# A minibinder against a HEPN domain-containing protein

The target was a HEPN domain-containing protein.

Target sequence: MKKASDFVGYLFLARDVAHSVHLNTRSFAKHMALQGFYDGIVDLADKFAEAYQGRHGLIGGISLQTAKKTTNVVEFLENQLEEIEGCRYDVVSDKDTPLQNIIDEIVGLYLSTLYKLKFLA

Starting binder sequence: MSELLKALDRILNAGTEEQKEEFAEFLDDYSNFTPEEFRIVAEYMVKIAEGDESAIEEMIEFLRSIRAKN

Predicted starting complex, target first:
Amino acid sequence: MKKASDFVGYLFLARDVAHSVHLNTRSFAKHMALQGFYDGIVDLADKFAEAYQGRHGLIGGISLQTAKKTTNVVEFLENQLEEIEGCRYDVVSDKDTPLQNIIDEIVGLYLSTLYKLKFLA
Amino acid sequence: MSELLKALDRILNAGTEEQKEEFAEFLDDYSNFTPEEFRIVAEYMVKIAEGDESAIEEMIEFLRSIRAKN
């Protein structure tokens, strides 16, 4: 993944999946962890997009993805974090510290959510 | 699997209950970290992922030092 528009859409996909699982879980702790995730990821996606556009200009149309049925939200979020870590320097330069710092915040949200989901299991 | 995910799993499997609870509390407050503090924690997590079990306690001591400035 190399385009900022695809990256933002990727985060919105995670928001949709987390929100869907949140509505279907019977665990209060998992319910709250996933709510923290989809609320936080929308804010961070906006922060990233606004900072990116301030530096590089408009990113164009956001690539909206359709969520498939997710049987394991932990595995889904793990796969997303690996993709983010693998593509973050393709999306923005490693010298673009302000944008890379926002990606660190995104990574932190994934880690926080994954730890809560695994620790409470 | 990314080094951060490996570290997460090692903390859950090898950490004491106190260490695991303290790390959970840190992750609830991660937005209060400076970029430099986040980077230091990430460096500890890389060491943990590489199998350095003493790095778990070292990381927890660092986290305690951040919170001691209340």

All structures and effects on binding described here were computed rather than measured.

## Helix 2 and the target surface around Y115

The first variant carried L27F in binder helix 2, with essentially no net effect on predicted binding. The leucine had rested against target L111, S112 and Y115 and made a backbone hydrogen bond to S112. Phenylalanine kept the packing but lost the hydrogen bond, so the site apparently accepted a larger hydrophobic group without rewarding it. The starting design remained the parent.

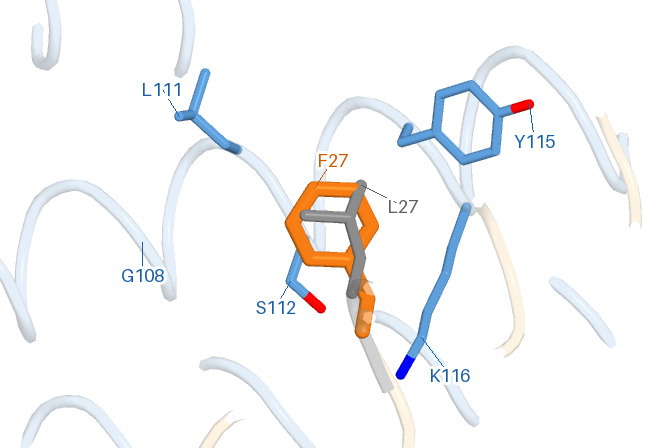
L27F, with the old side chain in gray, the new one in orange, and target G108, L111, S112, Y115 and K116 in blue. These views use one predicted model apiece and draw its polar contacts as dashes; a bond that most other predictions lack is treated as absent in the text.

Predicted affinity after L27K was greatly reduced. Where leucine had covered target L111, S112 and Y115, the lysine variant could not be placed on the target with confidence. The likely cost was putting a charge in a largely nonpolar contact, perhaps compounded by the nearby positive charge of target K116.

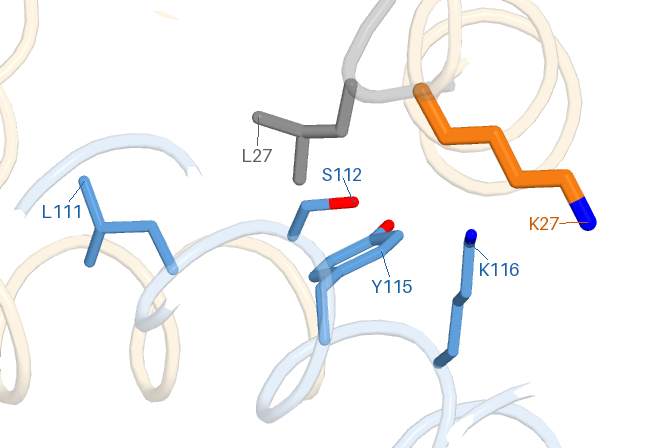
L27K laid onto the parent's pose, with target L111, S112, Y115 and K116.

With F23R included, the binder was expected to fall far short of the parent. Binder F23, a helical turn from L27, had lain against target Y115, and no reliable binding mode emerged with arginine there. A flexible, charged side chain was presumably a poor replacement for a nonpolar ring beside the tyrosine.

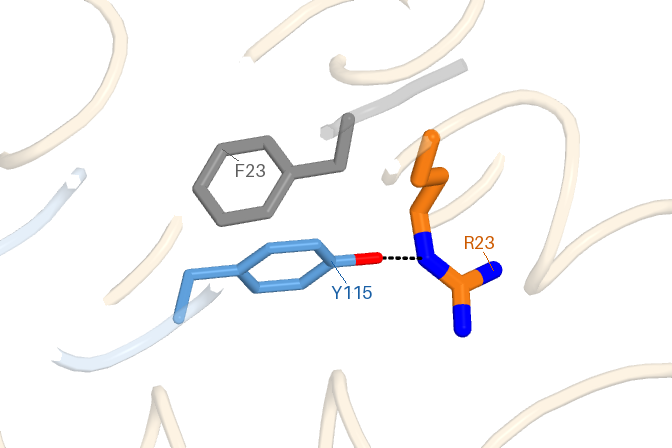
F23R beside target Y115.

## Along helix 1

With L4A, the binder's modelled hold on the target loosened. L4, near the start of binder helix 1, had touched target L111, and the alanine variant had no well-defined placement. A methyl group was probably too short to preserve that contact between leucines.

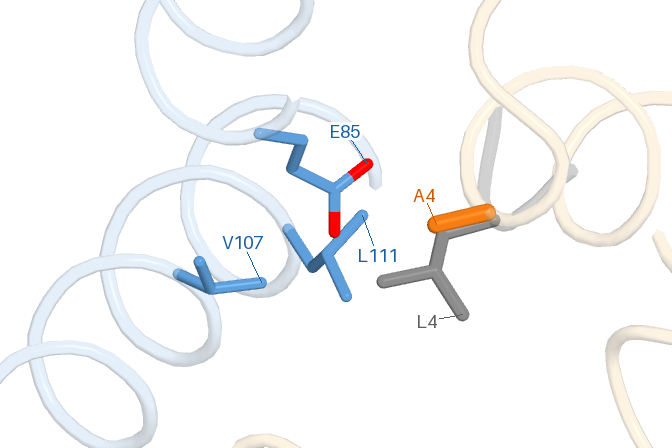
L4A with target E85, V107 and L111.

The L12H variant gained predicted affinity and became the parent. Binder L12 had contacted target Y115, K118 and F119, whereas the histidine kept only F119. Elsewhere, binder K20 lost its backbone hydrogen bond to target Y115 and its contact with F119, and binder D9 no longer sat close to the like-charged target E78. Relief of that repulsion, or a favorable meeting of the histidine and F119 rings, may have outweighed the losses, but the contacts alone did not settle the reason.

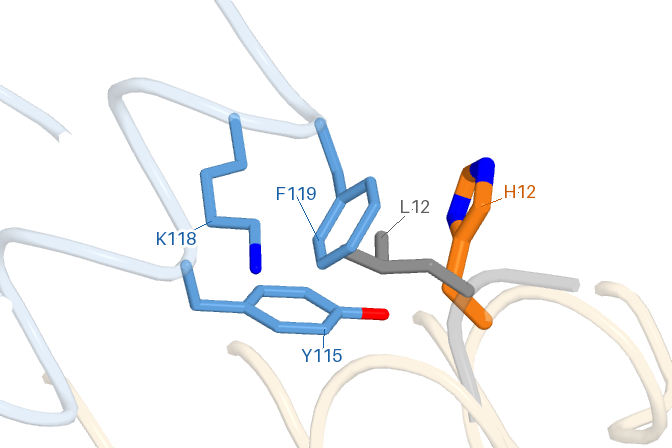
L12H with target Y115, K118 and F119.

In computed binding, the H12Q variant was severely impaired relative to this new parent. The histidine's contact with target F119 gave way to an uncertain arrangement of the complex. Glutamine can mimic some of the hydrogen bonding of histidine but has no ring, which suggested that polarity alone was not what had made histidine useful.

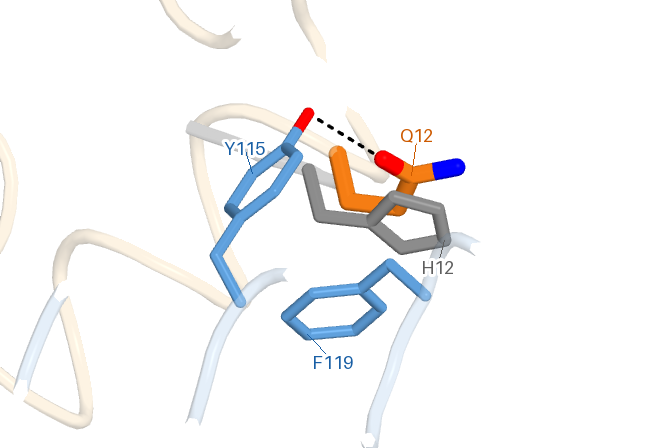
H12Q beside target Y115 and F119.

## The contact face of helix 2

Introducing A24G impaired predicted binding. Binder A24 had sat against target Y115, which the glycine only grazed. Binder L8 also lost contact with Y115, and binder M1 lost its backbone hydrogen bond to target E82. The alanine methyl seemed to be a useful part of the surface around the tyrosine, and glycine may also have made the helix less stable.

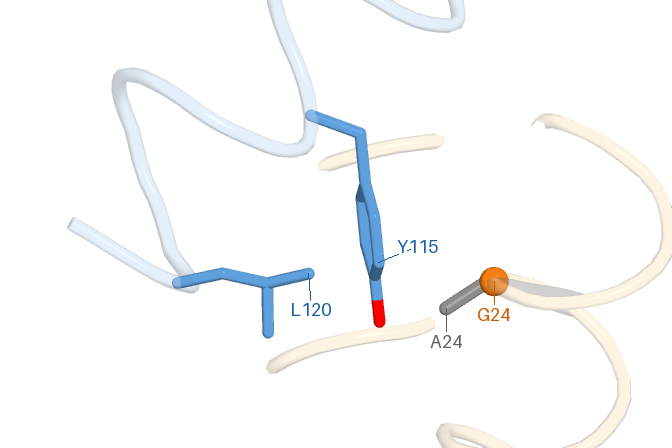
A24G with target Y115 and L120.

Modelled affinity after F23Y dropped sharply. Phenylalanine had met target Y115, yet the addition of a hydroxyl left the binder without a dependable position. Taken with the arginine result, this suggested that position 23 tolerated neither extra polarity nor extra length. A hydroxyl removed from water is costly unless it finds a hydrogen-bonding partner.

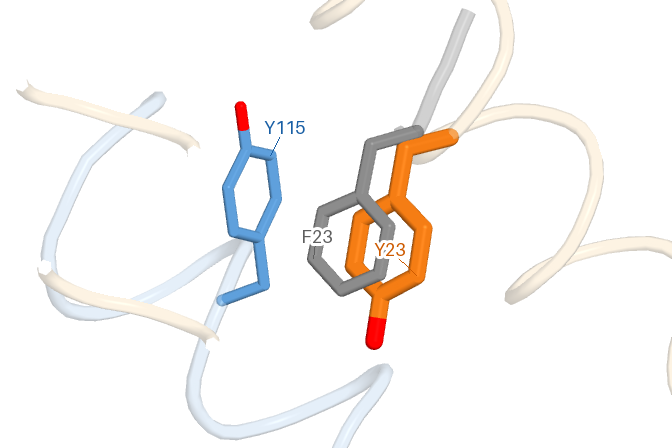
F23Y next to target Y115.

A binder carrying D28W was predicted to underperform the parent by a wide margin. Binder D28 had formed a salt bridge with target K116. Tryptophan could not supply that negative charge and added considerable bulk, and either change might explain why no convincing complex was obtained.

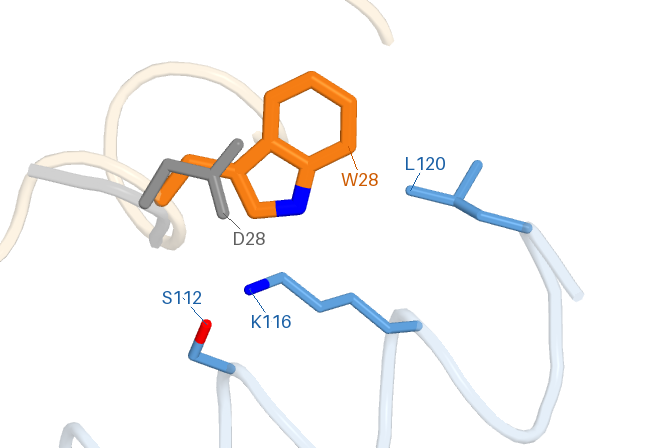
D28W with target S112, K116 and L120.

With L27D, the computed grip on the target slackened greatly. The leucine's fit against target L111, S112 and Y115 was replaced by a placement too uncertain to interpret. Since both charges had now fared badly here, the loss of hydrophobic surface and the cost of desolvating a charge made a better explanation than repulsion from any particular target residue.

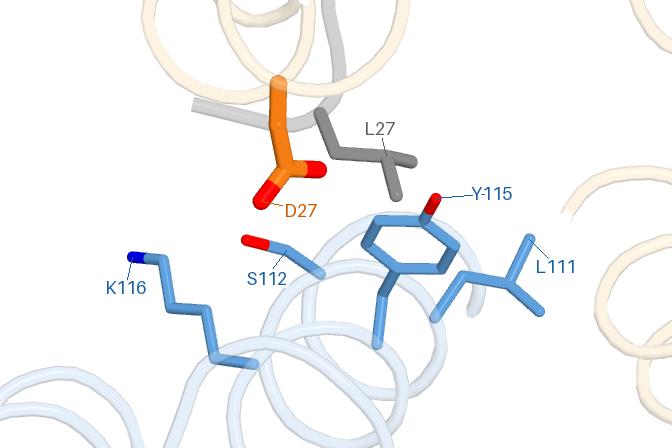
L27D superimposed on the parent's pose, with target L111, S112, Y115 and K116.

## Positions facing target L111 through F119

The H12V variant lost a great deal of predicted affinity. The histidine in helix 1 had leaned on target F119, while valine gave no trustworthy binding geometry. Valine is short, branched close to the backbone and less comfortable in a helix than leucine, so it may have lacked the reach and shape that let both leucine and histidine meet F119.

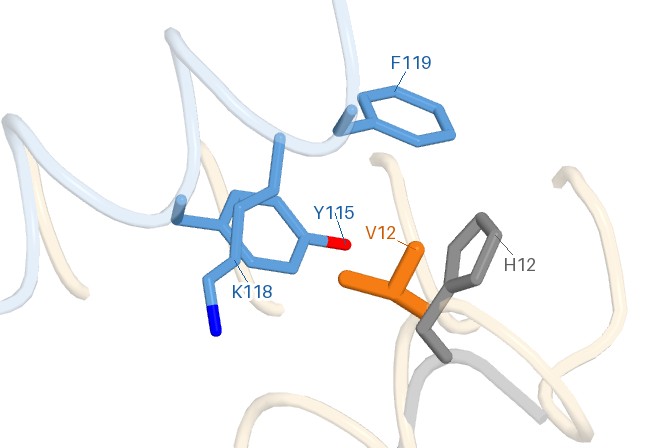
H12V with target Y115, K118 and F119.

As modelled, binding of the H12F variant was also badly impaired. Phenylalanine offered another ring in place of the one touching target F119, but the binder's position became doubtful. Neither aromatic character nor hydrophobicity was evidently enough. The preference for histidine, then leucine, over glutamine, valine and phenylalanine pointed to a narrow requirement for size and shape.

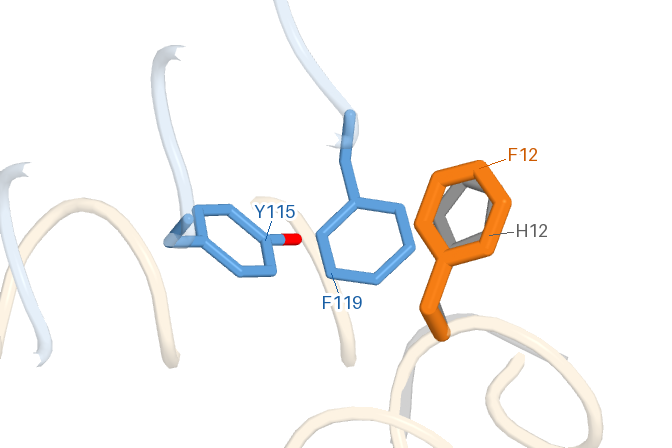
H12F near target Y115 and F119.

The substitution D28Y in helix 2 brought a large impairment in predicted binding. It removed the carboxylate that had paired with target K116, and no new contacts could be assigned reliably. The tyrosine hydroxyl apparently could not stand in for the charge, although with only large aromatics tried here, lost charge could not be separated from added bulk.

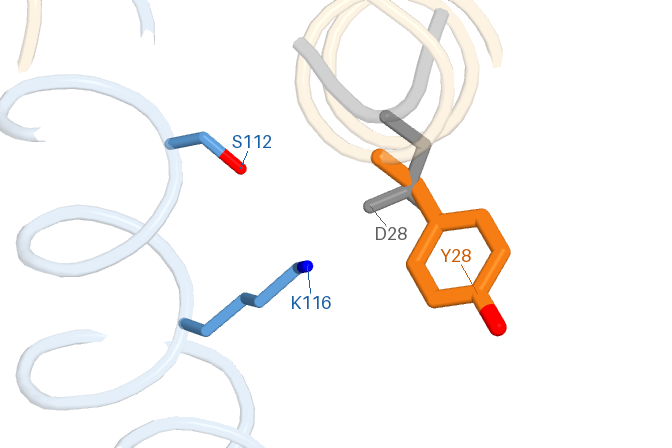
D28Y beside target S112 and K116.

Expected affinity after L8F was much lower. Binder L8, in helix 1, had nestled against target L111 and Y115, and the phenylalanine variant found no clear seat on the target. Both side chains are hydrophobic, so crowding by the larger, rigid ring was the more plausible cause. The same exchange had been tolerated at position 27, a reminder that its effect depends on the surroundings.

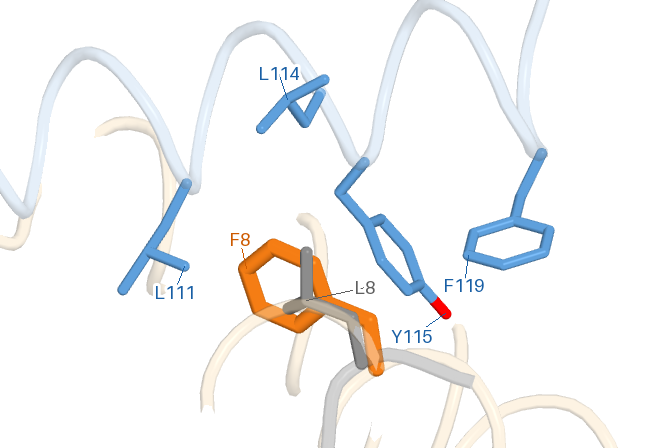
L8F laid onto the parent's pose, with target L111, L114, Y115 and F119.

## Helices 2 and 3

With F38V in helix 3, the binder was predicted to trail far behind the parent. Binder F38 had lain across target D104 and G108, whereas valine left the docking unresolved. A glycine in a helix exposes a shallow patch that a broad ring can cover, and valine was probably too small to cover the one at target G108.

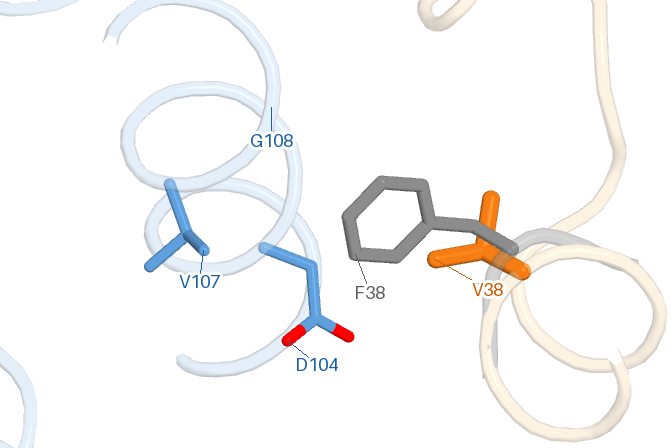
F38V with target D104, V107 and G108.

With L27Y in helix 2, the predicted hold became far weaker. Leucine, and phenylalanine in the starting background, had both fitted against target L111, S112 and Y115, but tyrosine yielded no credible complex. Its hydroxyl may have been too polar for the site, in keeping with the lysine and aspartate results, or may have made the side chain too long.

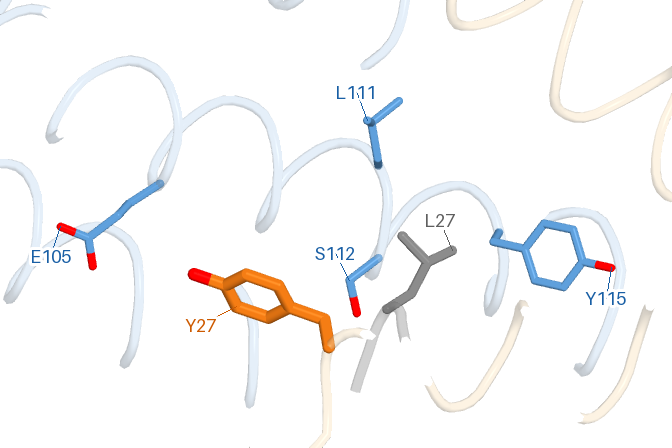
L27Y overlaid on the parent's pose, with target E105, L111, S112 and Y115.

The A42V variant gained greatly in predicted affinity and replaced the parent. Neither alanine nor valine at this helix 3 position made steady contact with the target, but binder M45 now settled against target L111. The effect therefore looked indirect. The larger side chain may have adjusted the packing within the binder so that helix 3 presented M45 to the target, although that contact need not explain the whole gain.

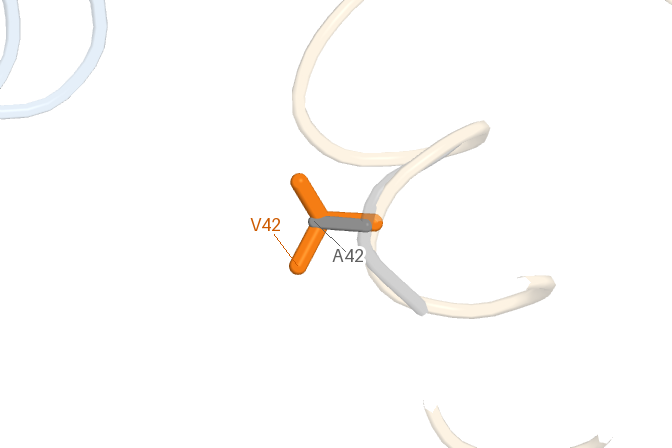
A42V in the binder, with no target residue close enough to be drawn.

## The whole interface

The best design was L12H+A42V, which had a confidently modelled interface and was predicted to bind far better than the starting design.

Final binder sequence: MSELLKALDRIHNAGTEEQKEEFAEFLDDYSNFTPEEFRIVVEYMVKIAEGDESAIEEMIEFLRSIRAKN

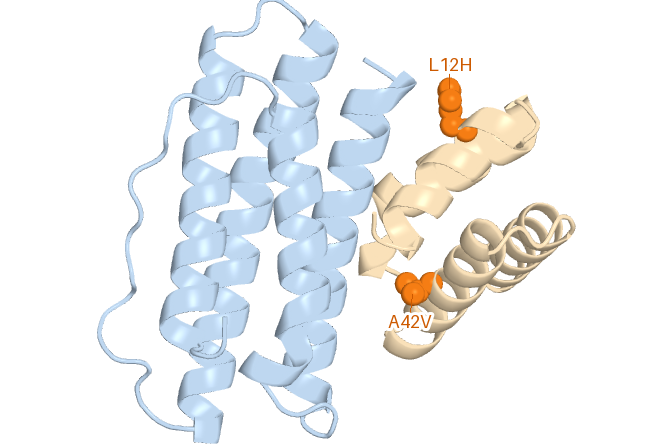
The final complex, with the target in pale blue, the binder in pale orange, and the substituted side chains H12 and V42 as orange spheres.

The predictions favored a closely fitted, nonpolar surface around target L111 and Y115. Binder L4, L8, L27 and M45 met L111, while L8, F23, A24 and L27 surrounded Y115. Among the residues tried, leucine was preferred at positions 4 and 8, phenylalanine at 23, alanine at 24, and leucine or phenylalanine at 27. Histidine did best at position 12, against target F119, as did phenylalanine at 38, over target D104 and G108. Valine was favored at 42 despite making no steady contact itself.

Polar contacts flanked this patch. Binder D9, D28 and R39 formed salt bridges with target K118, K116 and D104, respectively, and binder Y30 hydrogen-bonded to the target backbone at E105 and L109. Of these, only D28 was varied, and aspartate was strongly preferred to large aromatics.

The changes to avoid, by these predictions, were charged residues or tyrosine at binder positions 23 and 27, smaller side chains at 4, 24 and 38, bulky rings at 8 and 28, and glutamine, valine or phenylalanine at 12.